The starting design is a 63-residue helical minibinder set against a DUF371 domain-containing protein from Candidatus Bathyarchaeota. All structures and binding effects described here are computed, and only experiments could confirm them.

Target sequence: MRLVETFRALGHPNIRASHATTLMVTREPELTPRGDCVVAVSAEKGPRDIDSRAKEAIRSPDARVSLILEAGGLAFEAAGRGDPGLTLNHPTDMVARRSRYVCDRTLMIGADKAARDIEPNLLRLLQSSACIVKITLVVET

Starting binder: PPNEEPSYSREDLPDLIASAERIGLTELAAEGRRRRAQGLTDAEIDRLAERIENALLDASRPQ

This is the structural model for those sequences.
């Protein structure tokens, strides 16, 4: 079974995307340079807003989860696993983690990429509040 | 020690410590370096890495 949903977010001048172990997409519009895991802001969805069928699929023991960011014809994909312990109930913050750590923000664990893996050309686009980011969530079971 | 499945690798800890230093969580970074130098079990690595990662995520908020 393959579930796909798409929503939009924006870039921000303070996106540094230098975090080694996580990346975050957030509904919050504000970002300071200390937020080095954040790769998109003003997102239309946080974990709570994910479609209920997709949430059930993400909680399957064998779930594979991908988060794809596209802007300016460039794309970045972080792929990992779901987990039965994921609440998917945080109102704003959606986090891919290279680790297995689970909290209310966690969307996927065991991710193959983190924020610092975003290529420089895409990062430059993300550093503008005028940048519209297409975000695609793919869940496969 | 009990057979536990760690959430972090030993290689994650230096990267997390460097991130904390870079964004100005200097006391946490210094504590991380001191504890790492003392030799940590996998469970201690896991707890320390988790604490640092969560502090980095919390620092991403404007408040």
């Amino acid at each position: 079974m393959r579930l796909v949903e798409t929503f939009r977010a924006l870039g921000h001048p303070n996106i540094r995307a230098s975090h080694a172990t996580t990346l975050m997409v957030t509904r919050e519009p504000e970002l300071t340079p200390r937020g080095d895991c954040v790769v998109a802001v003003s997102a239309e969805k946080g974990p709570r807003d994910i479609d209920s069928r997709a949430k059930e699929a993400i909680r399957s023991p064998d779930a594979r989860v991908s988060l794809i960011l596209e802007a300016g014809g460039l794309a970045f994909e972080a792929a990992g696993r779901g987990d039965p312990g994921l609440t998917l109930n945080h109102p704003t913050d959606m986090v891919a983690r290279r680790s297995r750590y689970v909290c209310d923000r966690t969307l996927m664990i065991g991710a193959d990429k983190a924020a610092r893996d975003i290529e420089p050309n895409l990062l430059r686009l993300l550093q503008s509040s005028a940048c519209i980011v297409k975000i695609t969530l793919v869940v496969e079971t | 020690p009990p057979n536990e499945e760690p959430s972090y690798s030993r290689e994650d800890l230096p990267d997390l410590i460097a991130s904390a230093e870079r964004i100005g969580l200097t006391e946490l970074a210094a504590e991380g370096r001191r504890r790492r130098a003392q030799g940590l079990t996998d469970a201690e690595i896991d707890r320390l890495a988790e604490r640092i990662e969560n502090a980095l995520l919390d620092a991403s908020r404007p408040q």

The binder's third helix lies across the target's strands and neighbouring loops. Its Glu53 and Asp58 form salt bridges with target Arg97 and Arg105, respectively, while Leu57 rests on target Met24 and Cys37. The first helix adds salt bridges from Asp15 to target Arg116 and from Arg22 to target Asp36. Near the binder's N-terminus, Ser7 and Tyr8 meet the target loop spanning Ser99 to Tyr101.

Every swap is in the binder, and each mutant is compared with the parent, the best design so far.

## Mutant 1: R22K/L25A/E53L

R22K/L25A/E53L is predicted to destabilize the complex greatly. In the parent, Arg22 pairs with target Asp36, and Glu53 bonds to target Thr21 and Arg97. Leucine cannot reproduce glutamate's polar contacts, a plausible cause, although the mutant has no reliable pose to inspect.

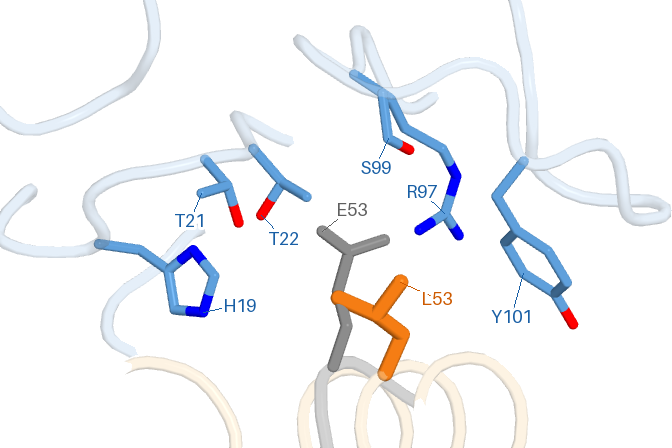
E53L near target Thr21 and Arg97, with the old side chain gray, the new one orange and target residues blue. These views use one predicted model apiece and draw its polar contacts as dashes; the discussion ignores those that don't recur across predictions.

## Mutant 2: P6W/D58W/S60Q

P6W/D58W/S60Q gives a predicted loss. Tryptophan removes the charge that pairs Asp58 with target Arg105, and the other swaps add bulk near target Arg100 and Gly35. The binder's placement becomes uncertain, leaving the cause unresolved.

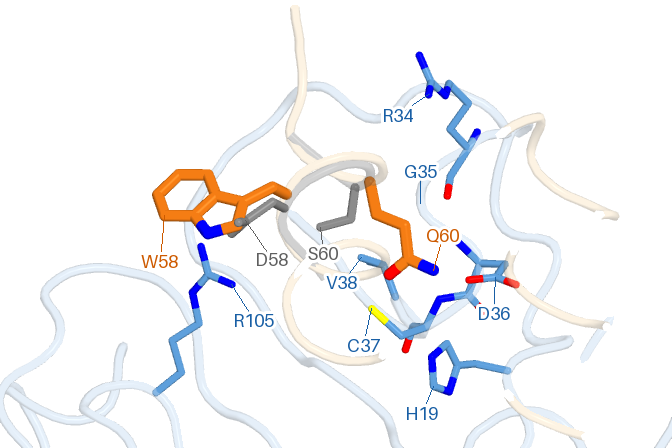
S60Q and D58W overlaid on the parent's pose, near target Gly35 and Arg105.

## Mutant 3: E5Q/L16H/E53Q

E5Q/L16H/E53Q is expected to hurt. Glutamine keeps the shape of Glu53 but cannot form its salt bridge with target Arg97, while histidine replaces a nonpolar contact with target Thr21. Either could matter, and no dependable pose emerges.

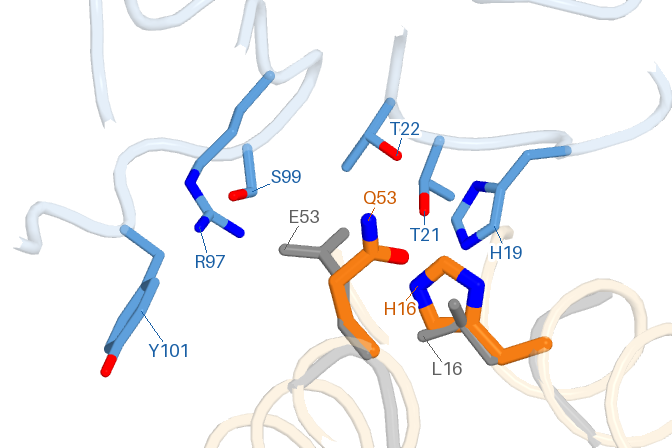
E53Q and L16H overlaid on the parent's pose, beside target Thr21 and Arg97.

## Mutant 4: E53L/P62A

A large predicted loss follows E53L/P62A. The binder gives up both the Glu53 carboxylate and the proline ring that touches target Glu30, and it cannot be placed reliably. Recurring losses suggest that Glu53 matters, though it has not been changed alone.

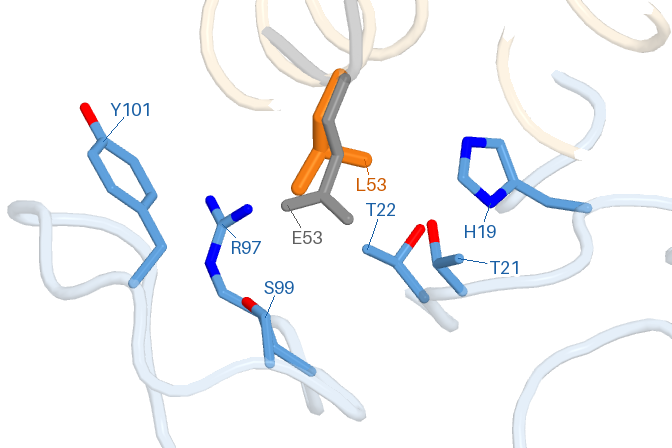
E53L overlaid on the parent's pose, near target Thr21, Thr22 and Arg97.

## Mutant 5: S7T/R22Y

S7T/R22Y is predicted to be neutral, so the parent stays. Thr7 retains the backbone hydrogen bond to target Arg100. Tyr22 trades arginine's bonds to target Ser18 and Asp36 for a hydrogen bond to target Arg16, and the Ala59 backbone gains one to target Thr32. These changes may roughly cancel.

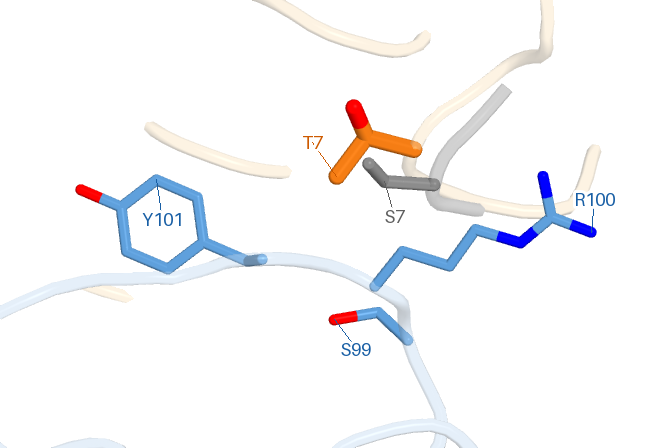
S7T beside target Ser99, Arg100 and Tyr101.

## Mutant 6: S60F

S60F is predicted to stabilize the complex, and this mutant becomes the parent. Ser60 rests only against target Gly35, whereas Phe60 settles among target Met24, Glu28, Leu31, Val38 and Asp93, with its backbone hydrogen-bonded to target Thr32. The gain belongs to this single swap, probably because the ring covers a partly hydrophobic patch that serine cannot fill.

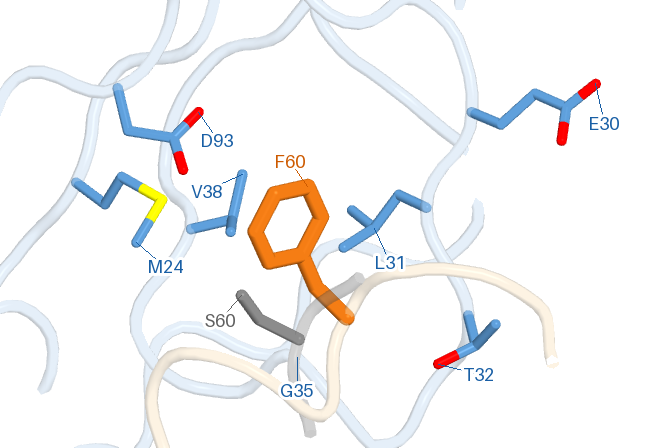
S60F among target Met24, Leu31, Thr32 and Val38.

## Mutant 7: E5R/T26D/L56N

E5R/T26D/L56N brings a predicted gain and is carried forward. Where Leu56 simply touches target His19, Asn56 hydrogen-bonds to target His19 and Asp36. Binder Asn54 also gains a bond to target Arg97. These additions may outweigh the change at position 5, where a salt bridge with target Arg100 gives way to neighbouring like charges. Binder position 26 makes no lasting contact before or after.

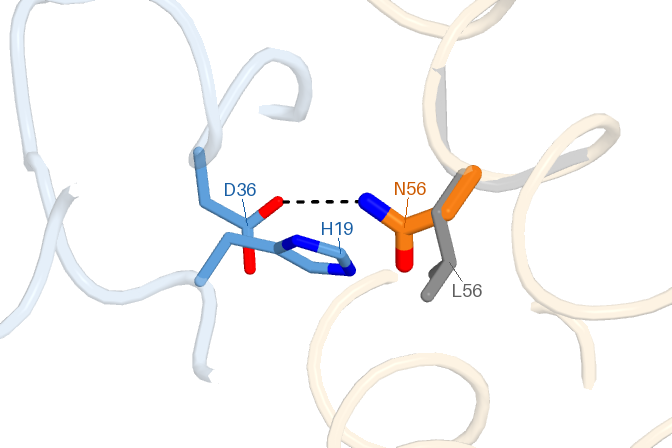
L56N beside target His19 and Asp36.

## Mutant 8: S7W/A59L/F60H

S7W/A59L/F60H is predicted to destabilize the complex. Trp7 and Leu59 keep their predecessors' contacts. His60 hydrogen-bonds to target Asp93 but loses target Thr26 and Leu31, while Leu57 parts from target Thr22 and Met24. Poorer nonpolar packing is a likely explanation, though the swaps are not separated.

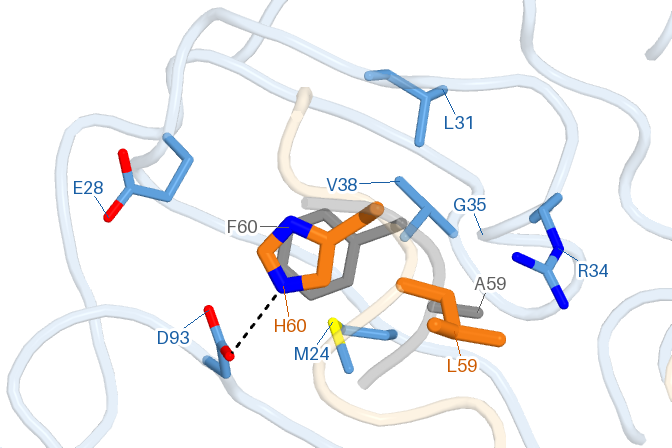
F60H and A59L near target Met24, Leu31, Arg34 and Asp93.

## Mutant 9: E11A

E11A is expected to make little difference and is not kept. Neither side chain at this first-helix position holds a contact with the target.

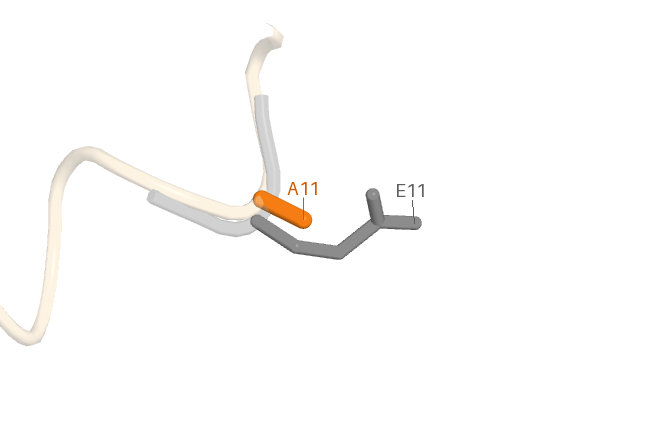
E11A, with no target residue close enough to draw.

## Mutant 10: E21S

Predicted binding is essentially unchanged by E21S, and the parent stays. This first-helix position also lacks a lasting target contact, whether it carries glutamate or serine.

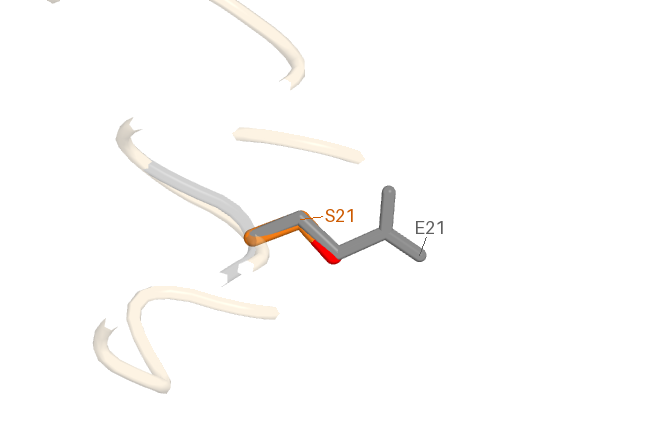
E21S, with no target residue within drawing range.

## Mutant 11: N56T/D58E/A59I

For N56T/D58E/A59I, the result is a predicted loss. Glu58 preserves the salt bridge with target Arg105, but Thr56 only grazes target His19 and lacks asparagine's hydrogen bonds. Ile59 loses the backbone bond to target Thr32, and Leu57 loses target Thr22 and Arg105. Threonine and isoleucine branch close to the backbone and suit helices less well than alanine, so they may unsettle this stretch.

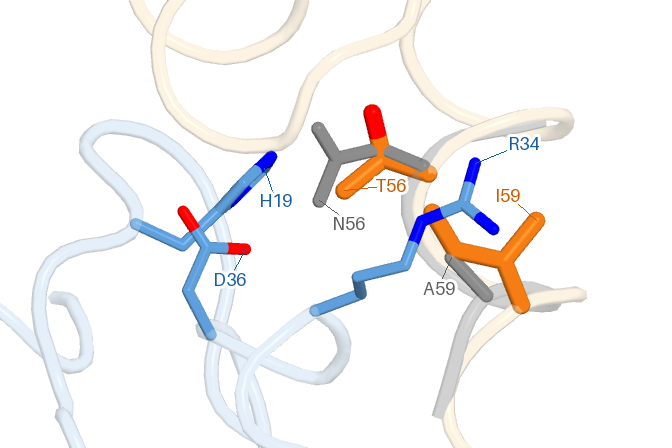
A59I and N56T near target His19, Arg34 and Asp36.

## Mutant 12: N56L/A59S/P62R

N56L/A59S/P62R is expected to hurt severely. No trustworthy pose remains. Earlier parents accommodate Leu56, so that reversal seems insufficient alone. Placing serine against target Arg34, or removing the proline that rests on target Glu30 and Thr32, may contribute.

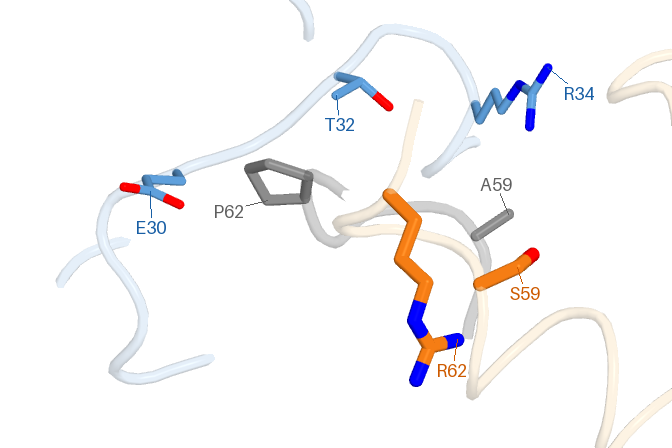
P62R and A59S near target Glu30, Thr32 and Arg34.

## Mutant 13: S7D/E53Y/F60N

S7D/E53Y/F60N produces a large predicted loss. Besides adding an acid beside target Arg100, it removes both the charge that pairs with target Arg97 and the Phe60 ring. Those removals plausibly explain the result, but the mutant's own contacts are uncertain.

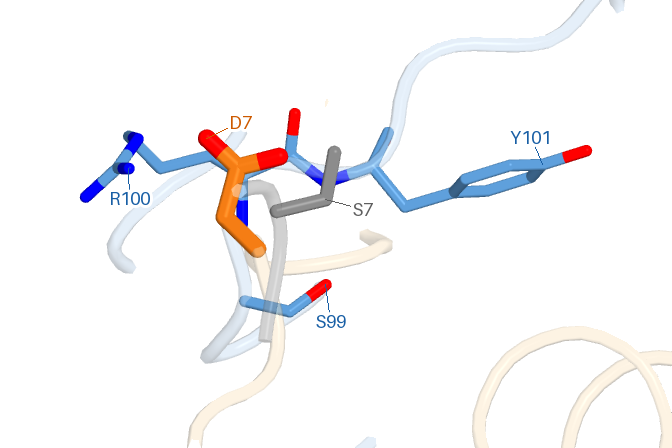
S7D overlaid on the parent's pose, beside target Ser99, Arg100 and Tyr101.

## Mutant 14: L16Q/I23L/N54M

L16Q/I23L/N54M is predicted to destabilize the complex markedly. Gln16 gains a hydrogen bond to target Thr21, but Leu23 loses touch with target Asp36. Met54 exchanges the bond to target Arg97 for packing against target Tyr101 and Cys103, and Leu57 slips off target Thr22 and Cys37. Methionine may be a poor neighbour for the arginine, although the blame could be shared.

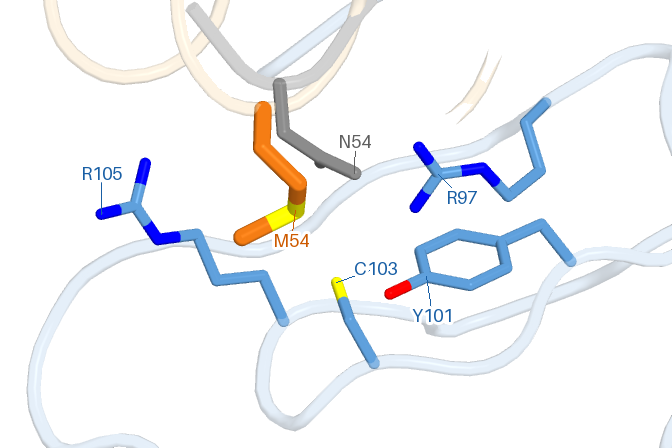
N54M among target Arg97, Tyr101, Cys103 and Arg105.

## Mutant 15: N54E/N56A

N54E/N56A is expected to help, and both swaps join the parent. Glu54 replaces a neutral side chain's hydrogen bond with salt bridges to target Arg97 and Arg105, and it leans on target Tyr101. Binder Arg5 also pairs with target Asp83. Ala56 still touches target His19 but gives up asparagine's hydrogen bonds, which therefore appear dispensable here. Charge matching probably contributes, as may alanine's preference for helices.

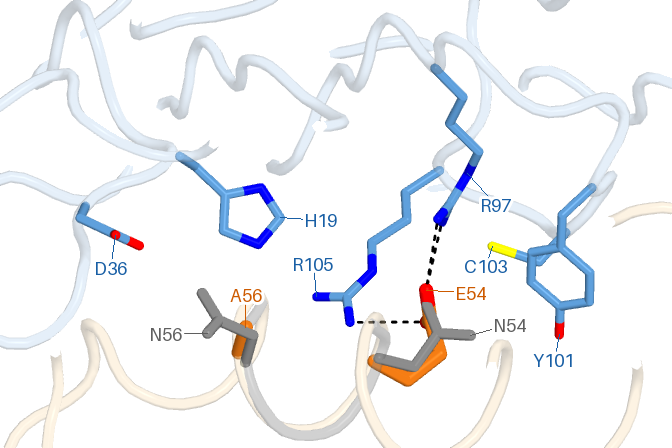
N54E and N56A near target His19, Arg97, Tyr101 and Arg105.

## Mutant 16: Y8I

Y8I causes a large predicted loss. Tyr8 lies against target Ser99 and Tyr101, whereas Ile8 touches target Thr21 and Ser99. Binder Arg5 also loses its contacts with target Asp83 and Arg100. The aromatic side chain may therefore hold the whole N-terminal loop in position.

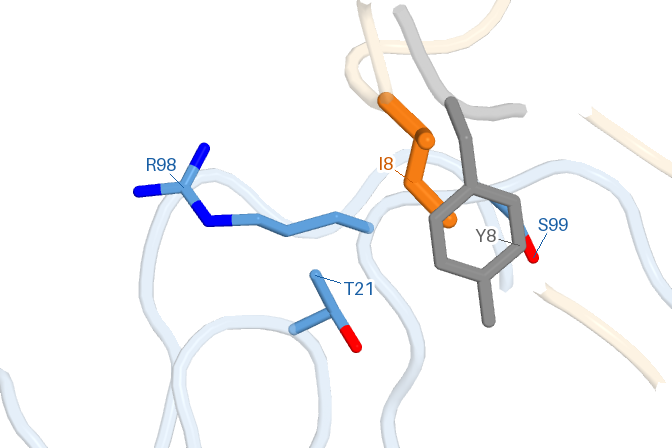
Y8I near target Thr21, Arg98 and Ser99, with the parent overlaid on the mutant's pose.

## Mutant 17: I23L/E53D/L57K

I23L/E53D/L57K is expected to hurt greatly. Aspartate shortens the reach toward target Arg97, and lysine puts a charge where Leu57 nestles against target Met24, Val95 and the already positive Arg105. Leu23 reshapes a contact with target Arg34 and Asp36. Without a reliable pose, each remains only a possible cause.

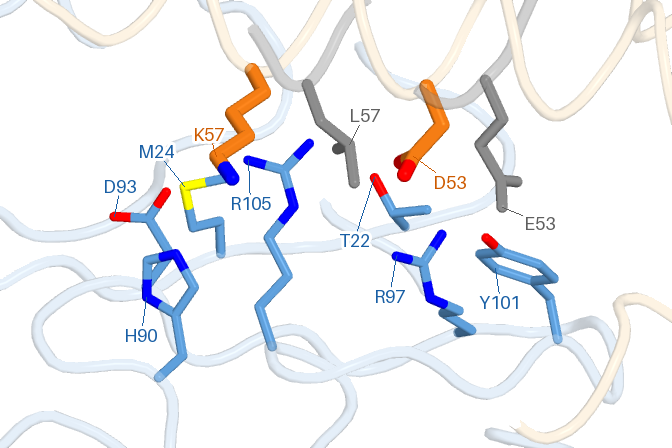
L57K and E53D overlaid on the parent's pose, near target Met24, Arg97 and Arg105.

## The resulting design

The best design is mutant 15, which carries E5R/T26D/N54E/L56A/S60F relative to the start, for a large predicted gain overall.

Final binder: PPNERPSYSREDLPDLIASAERIGLDELAAEGRRRRAQGLTDAEIDRLAERIEEAALDAFRPQ

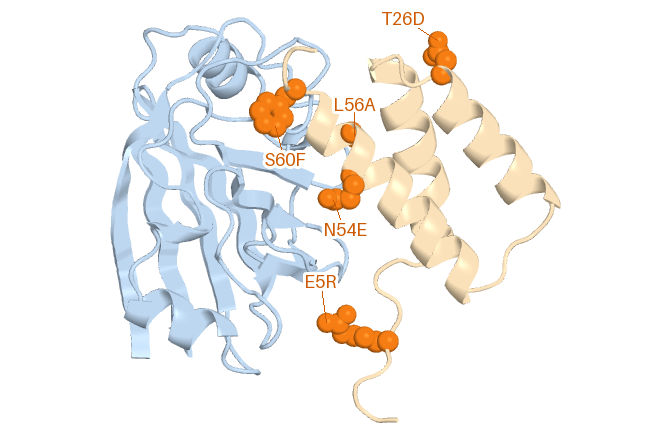
The final complex, with the target pale blue, the binder pale orange and side chains that differ from the start as orange spheres.

The predictions favor a binder that combines nonpolar packing with well-placed acids. Phenylalanine at position 60 covers the patch around target Met24, Leu31 and Val38, and tyrosine at position 8 meets target Tyr101. Single swaps support both choices. Evidence from combined swaps favors a nonpolar Leu57 and glutamates at 53 and 54, which together with Asp58 answer target Arg97 and Arg105. Alanine fits at binder positions 56 and 59, while positions 11 and 21 tolerate the swaps tried.

The same predictions argue against replacing Tyr8 with isoleucine. More tentatively, they discourage neutralizing or shortening Glu53, putting polar residues at 57 or 60, and introducing side chains that branch near the backbone at 56 and 59.